The target was the cyanophage baseplate Pam3 plug gp18 domain-containing protein from Methylobacteriaceae.

Target sequence: MSGTPQEIPMQPGNRTFGVTLAGKPYLMRQLWNDVADPPFYAIDITPANGDTFADGSTLLAGLPLLTGVDLFGQFGYLGIGGKLVVTSDRDTGEDPTQDGLGVTSRLYFIPD

Starting nanobody, numbered sequentially along the chain: QLQLVESGGGLVQAGGSMRLSCAASRNVADREVGWHRQAPGKQRELVAKIVFTVLIYADSVKGRFTISRDNTKNTVYLQMNSLKVEDTAVYYCAAFVALTRQRYWGQGTQVTVSS

A model of the two together, with the target as the first chain:
Amino acid sequence: MSGTPQEIPMQPGNRTFGVTLAGKPYLMRQLWNDVADPPFYAIDITPANGDTFADGSTLLAGLPLLTGVDLFGQFGYLGIGGKLVVTSDRDTGEDPTQDGLGVTSRLYFIPD
Amino acid sequence: QLQLVESGGGLVQAGGSMRLSCAASRNVADREVGWHRQAPGKQRELVAKIVFTVLIYADSVKGRFTISRDNTKNTVYLQMNSLKVEDTAVYYCAAFVALTRQRYWGQGTQVTVSS
């Protein structure tokens, strides 16, 4: 049963912030990787308050923000309980640009 | 190649309703699909789209238009209510294929709203 999509408010730059996904708090870090070719945003996700994912691990690192795919698709064993999806407002369907994250590209969590 | 065929356009009075359909030649259940429109002399603009279960609408149509998808028929719908003359445009169905980074477009269907 799919729940109501939750927009995760994003903005350009390198940031760390709290987010609640499927009722559980996490820390999310976004980082613009400008040494890659092409450059891209990636995120790290960790359960907050000393908690763990379902498999006992504490960090999902380096998850690139790619438009139109379920970013959690290969990580069901972590038990986060939903999909993570990037959308683009532009016809090109591009991945988030340095200045476009939270502006022309948006991030949604879709509970299971 | 993914093919998209729009139908349901035509002439409608202001305040009226119309439903557009877009038949896809392949499964689009997990793809971004949606509707764009282009009025004469203007750039094409997003009207509404579905990304997984996320529904996204242009501000100018929120509350009046509803996008939906029937995955068993590979069909995307746009229900347009409370139509205004400003909604007059050619409406295009679009789908985005993330693997190939390609957007596919239908040939469009004309919607004309008369006062």

All structures and changes in binding described here were predicted by computation, and none was measured in the laboratory.

## Step 1: Position 54

Carrying the mutation Val54 to Thr in CDR2, the binder was predicted to be greatly impaired in binding relative to the starting design, which remained the running best. Val54 had rested against a hydrophobic patch formed by target Pro5, Tyr108 and Ile110, whereas the variant could not be placed reliably on the target. Threonine has nearly the shape of valine but exchanges a methyl group for a hydroxyl, suggesting that the patch tolerated polarity poorly.

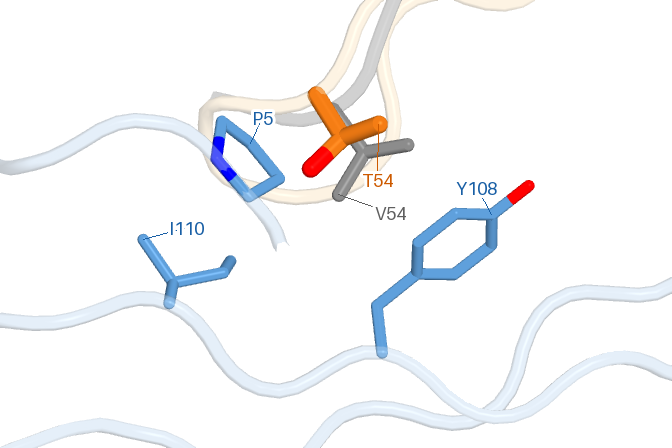
Val54 to Thr, overlaid on the earlier pose, with the old side chain in gray, the new one in orange, and target Pro5, Tyr108 and Ile110 in blue. Throughout, dashed lines are the polar contacts of just the one model drawn; only those that persist from model to model count as bonds in the text.

## Step 2: Position 53

Predicted affinity for the Thr53 to Val variant went down, and the mutation was dropped. In CDR2, Thr53 had only grazed target Ser2, Pro5 and Ile110, and the variant had no dependable pose. Such light contacts did not explain the loss, although a hydroxyl may have suited this edge of the interface better than a methyl group.

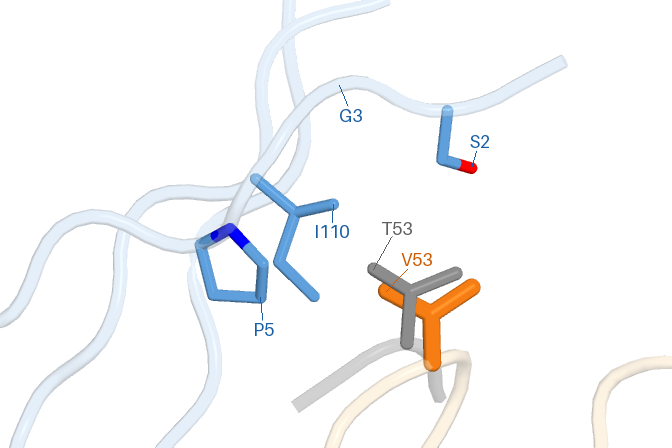
Thr53 to Val, beside target Ser2, Gly3, Pro5 and Ile110.

## Step 3: Position 54

Relative to the running best, Val54 to Trp made the modelled interaction much weaker, so valine stayed. Its packing against target Pro5, Tyr108 and Ile110 gave way to an uncertain binding mode. Tryptophan is hydrophobic but far larger than valine, so the patch probably restricted size as well as polarity.

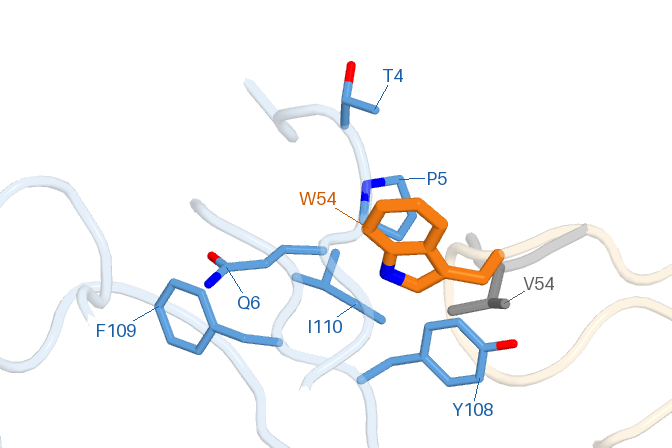
Val54 to Trp, overlaid on the earlier pose, with target residues including Pro5, Tyr108 and Ile110.

## Step 4: Positions 51 and 96

Within the binder, Val51 to Leu and Phe96 to Asn together greatly increased predicted affinity, and this variant became the running best. In CDR2, Val51 had lain against target Thr87, while the longer leucine reached Gly68 and Val85. In CDR3, Asn96 met target Gly93 as phenylalanine had.

Elsewhere, binder Glu32 gained hydrogen bonds to target Thr67 and Thr87 and a contact with Thr92. Binder Phe52 lost its contact with target Val69, and binder Arg103 its hydrogen bond to the backbone of target Asp91. The leucine's new hydrophobic packing was a plausible source of the gain, but this step did not separate the two mutations.

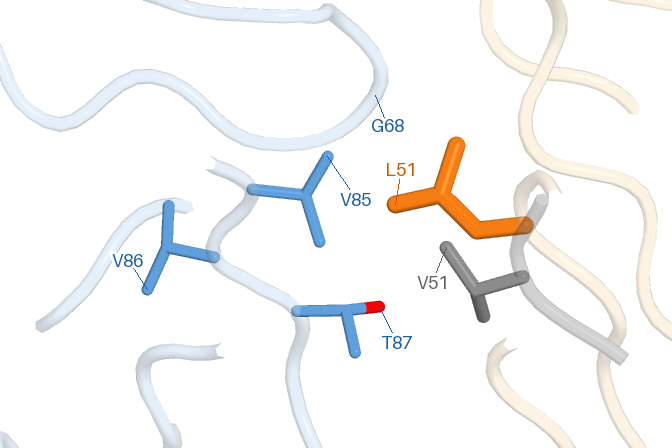
Val51 to Leu, with target Gly68, Val85, Val86 and Thr87.

## Step 5: Positions 54 and 95

With Val54 to Glu and Ala95 to Pro, the binder was severely impaired in predicted binding, and neither mutation was kept. No trustworthy pose emerged. Glutamate would have brought a charge to the hydrophobic patch at target Pro5, Tyr108 and Ile110. Proline may have distorted the base of CDR3, where Ala95 had only brushed target Thr92. Either could have caused the loss.

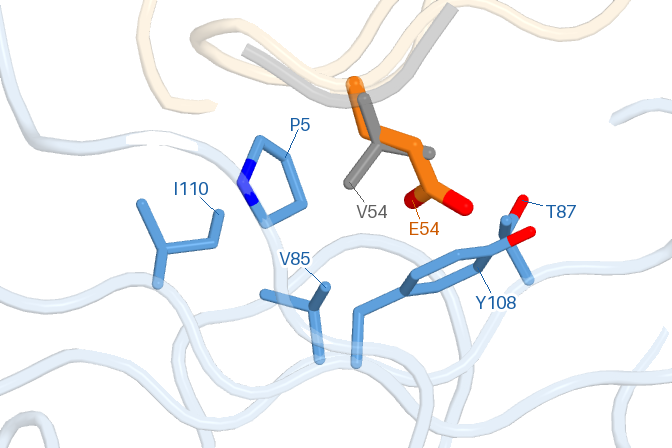
Val54 to Glu, overlaid on the earlier pose, with target Pro5, Val85, Thr87, Tyr108 and Ile110.

## Step 6: Positions 53 and 98

Computed affinity for the variant combining Thr53 to Trp and Ala98 to Glu fell sharply, leaving the running best unchanged. Binder Thr53 had lightly touched target Ser2, Gly3, Pro5 and Ile110, and binder Ala98 had skimmed the target loop from Thr67 to Val69. These small residues may have occupied places with little room for bulk or charge, but the variant's placement was uncertain and the two effects could not be told apart.

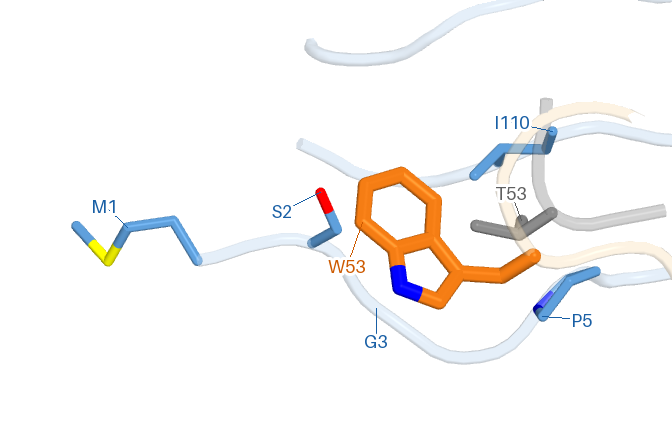
Thr53 to Trp, near target Met1, Ser2, Gly3, Pro5 and Ile110.

## Step 7: Positions 53 and 96

Compared with the running best, Thr53 to Val with Asn96 to Phe made the predicted interaction far weaker, and the pair was discarded. Binder Thr53 had bordered the target's N-terminus and binder Asn96 had contacted target Gly93, but no reliable structure showed what replaced these contacts. Valine at position 53 had been unfavorable alone in step 2, which made it a likely contributor.

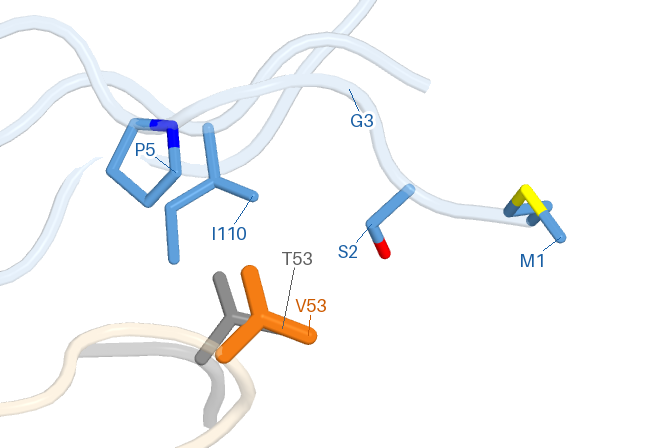
Thr53 to Val, with target Met1, Ser2, Gly3, Pro5 and Ile110.

## Step 8: Position 51

The Leu51 to Gln mutation greatly decreased the binder's expected affinity, and leucine was retained. Leu51 had fitted against target Gly68 and Val85, whereas the glutamine variant found no well-defined pose. A polar amide was probably a poor partner for this nonpolar surface, where it would have shed water with little compensation.

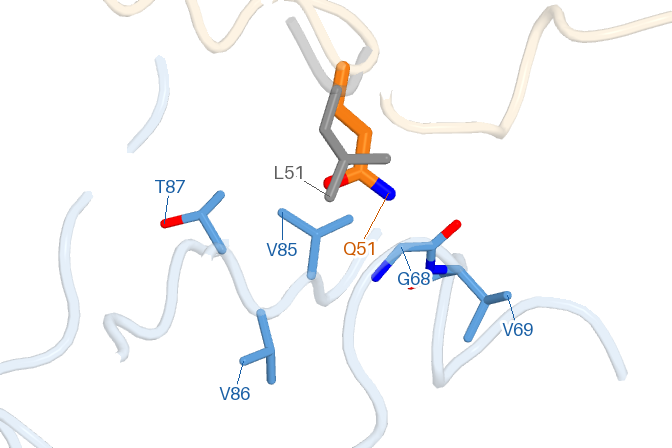
Leu51 to Gln, among target Gly68, Val69, Val85, Val86 and Thr87.

## Step 9: Position 102

Carrying Gln102 to Asp, the binder was essentially unchanged in predicted binding, and the running best kept its glutamine. Neither side chain made a persistent contact with the target. This CDR3 position appeared to lie outside the interface, which would explain why a new negative charge mattered so little.

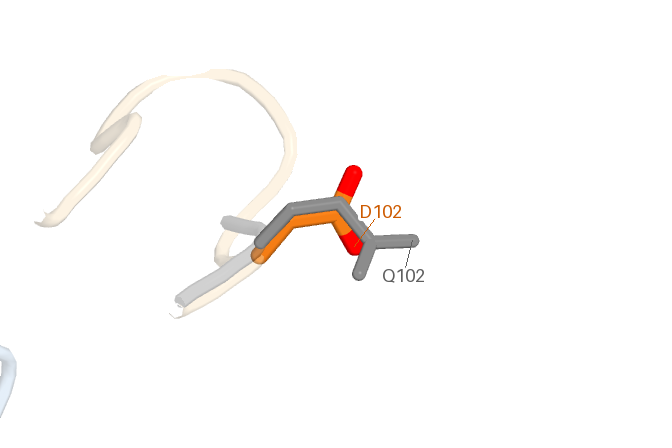
Gln102 to Asp, with no target residue near enough to be drawn.

## Step 10: Positions 32 and 34

Predicted affinity for the CDR1 variant with Glu32 to Arg and Gly34 to Ala dropped steeply, and both mutations were set aside. Glu32 had formed hydrogen bonds with target Thr67, Thr87 and the backbone of Gly93 while resting on Thr92, which binder Gly34 just reached. The variant could not be positioned with confidence. Arginine, a longer side chain that donates hydrogen bonds, was unlikely to replace glutamate as an acceptor, although the added methyl group at position 34 may also have caused crowding.

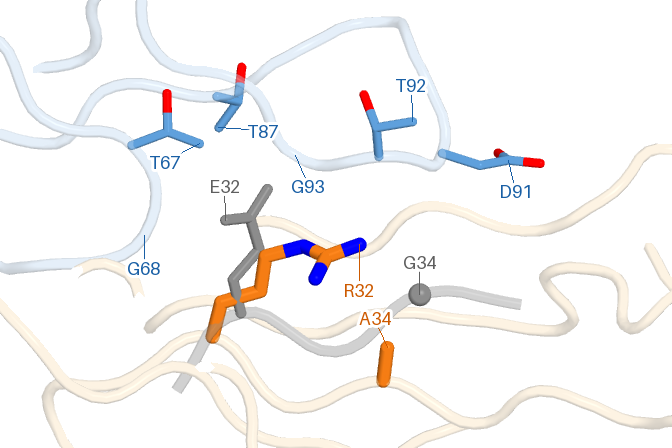
Glu32 to Arg and Gly34 to Ala, with target Thr67, Gly68, Thr87, Asp91, Thr92 and Gly93.

## Step 11: Position 103

Relative to the running best, Arg103 to Leu made the modelled interaction stronger, and the mutation was carried forward. This CDR3 arginine had formed a salt bridge with target Asp91 and a hydrogen bond to the backbone of Thr92. Leucine gave up both and packed against Thr92, while binder Thr53 gained a hydrogen bond to the backbone of target Gly3. The arginine's polar contacts may have barely repaid the cost of desolvating and ordering it, so that simple packing served better.

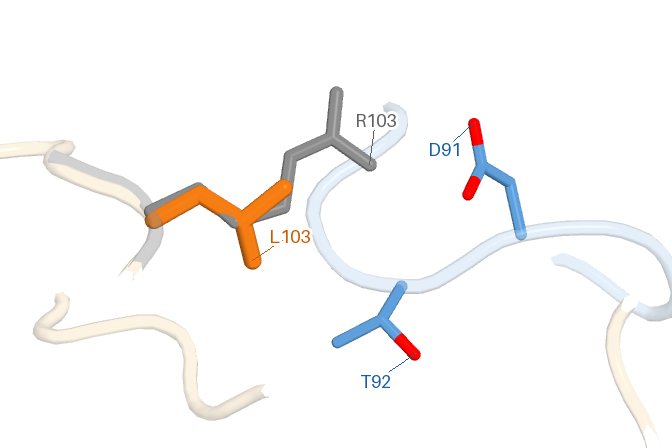
Arg103 to Leu, beside target Asp91 and Thr92.

## Step 12: Position 101

Within CDR3, Arg101 to Ser greatly decreased the binder's predicted affinity and was not kept. Arg101 had made a salt bridge with target Asp95 and a hydrogen bond to the backbone of Thr67, whereas serine held no lasting contact. Binder Glu32 also lost its hydrogen bond and packing with target Thr67, and binder His36 its contact with target Asp91. Unlike the arginine at position 103, this one appeared to be an anchor that also steadied neighboring interactions.

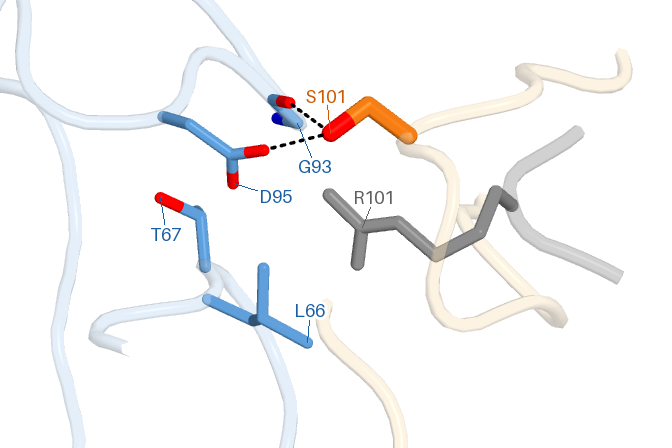
Arg101 to Ser, with target Leu66, Thr67, Gly93 and Asp95.

## Step 13: Position 49

Bearing Lys49 to Gln, the binder was predicted to bind far less well than the running best, so lysine remained. This CDR2 residue had formed hydrogen bonds to target Thr87 and the backbones of Ser88 and Asp91, and had lain against Thr87 and Thr92. The variant gave no credible pose. Shorter and uncharged, glutamine probably could not bridge these groups as the lysine's ammonium group had.

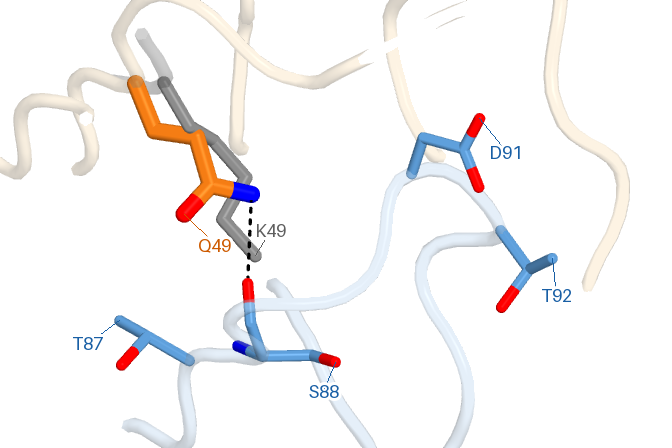
Lys49 to Gln, with target Thr87, Ser88, Asp91 and Thr92.

## Step 14: Position 96

Predicted affinity for the Asn96 to Phe variant went up, making it the running best. Asparagine had contacted target Gly93, and the aromatic ring covered both Gly93 and Thr67, which probably accounted for the gain. Binder Phe52 exchanged a contact with target Ile110 for one with Val69, and binder Ala98 shifted from target Val69 to Gly68.

Because this mutation restored the starting residue, it suggested that Leu51 had driven the gain in step 4 and Val53 the loss in step 7, although the surrounding sequences differed.

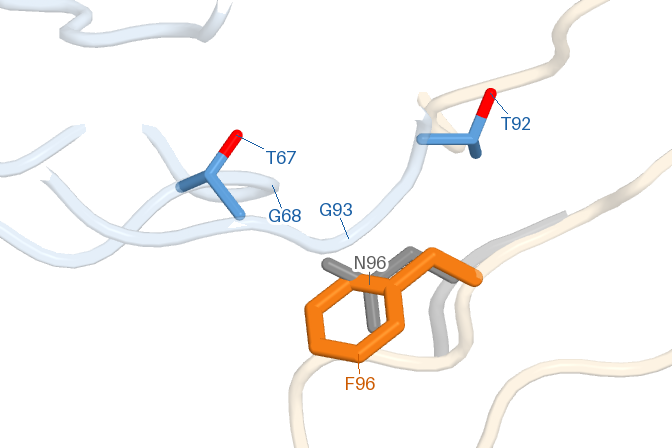
Asn96 to Phe, with target Thr67, Gly68, Thr92 and Gly93.

## Step 15: Positions 49 and 96

Against the running best, Lys49 to Asn with Phe96 to Tyr made the computed interaction much weaker, and neither was adopted. The binding mode became uncertain. Asparagine was probably too short to maintain the lysine's hydrogen bonds to target Thr87, Ser88 and Asp91, in keeping with step 13. Tyrosine added a hydroxyl to the ring that had rested on target Thr67 and Gly93, but its own effect was not isolated.

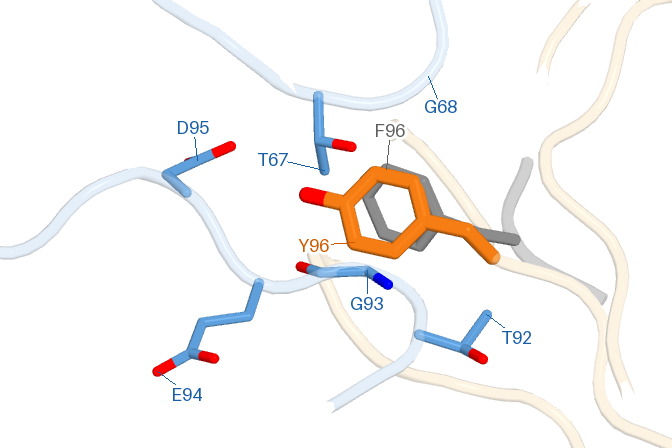
Phe96 to Tyr, overlaid on the earlier pose, with target residues including Thr67, Gly93 and Asp95.

## Step 16: Positions 51 and 96

Together, Leu51 to Ile and Phe96 to Ile decreased the binder's predicted affinity, and the running best stood. Ile51 kept the contacts with target Gly68 and Val85 and added Thr87, while Ile96 retained target Gly93 but lost Thr67. Binder Phe52 regained target Ile110, and binder Lys49 no longer packed against target Thr92. Removal of the aromatic ring was a plausible cause, though altered branching at position 51 may have contributed.

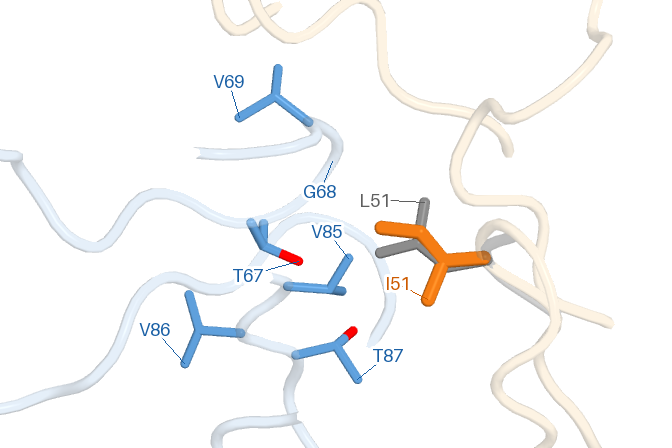
Leu51 to Ile, with target residues including Gly68, Val85 and Thr87.

## The final design and the target's preferences

The best design overall was that of step 14. It differed from the start by Val51 to Leu and Arg103 to Leu, had a confidently modelled interface, and was predicted to bind far more strongly.

Final sequence: QLQLVESGGGLVQAGGSMRLSCAASRNVADREVGWHRQAPGKQRELVAKILFTVLIYADSVKGRFTISRDNTKNTVYLQMNSLKVEDTAVYYCAAFVALTRQLYWGQGTQVTVSS

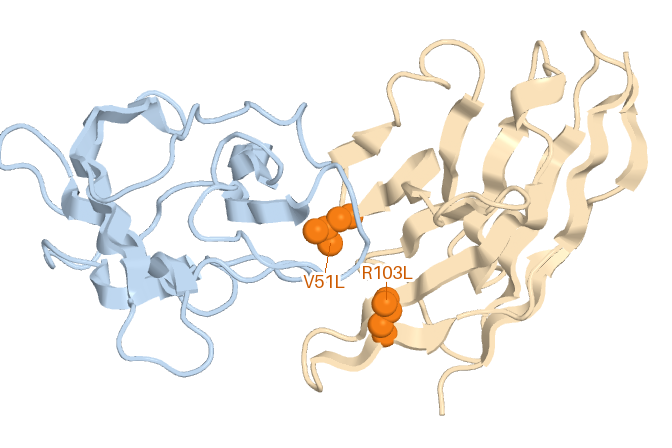
The final complex, with the target in pale blue, the binder in pale orange, and the side chains that differ from the start as orange spheres.

The predictions favored a binder that covered the target's nonpolar surface with well-fitted CDR2 side chains. These were leucine at position 51, against target Gly68 and Val85, and a compact valine at 54, against target Pro5, Tyr108 and Ile110. Binder Phe52, which was never varied, lay on target Val69, Asp70, Lys83 and Val85. In CDR3, the preferred residues were phenylalanine at 96, over target Thr67 and Gly93, and leucine at 103, against target Thr92.

Around the target's loops, the predictions favored long, charged side chains. Binder Lys49 engaged target Thr87 and the nearby backbone, and binder Arg101 paired with target Asp95. Binder Glu32 bonded to target Thr67 and the backbones of Gly68 and Gly93, although it was never mutated alone.

The changes to avoid, according to the predictions, were polarity at binder positions 51 and 54, bulk at 54, valine in place of Thr53, and shorter neutral residues at 49 and 101. Enlarging the small residues at 34, 53, 95 and 98 was disfavored only in paired mutations, so that caution was less certain.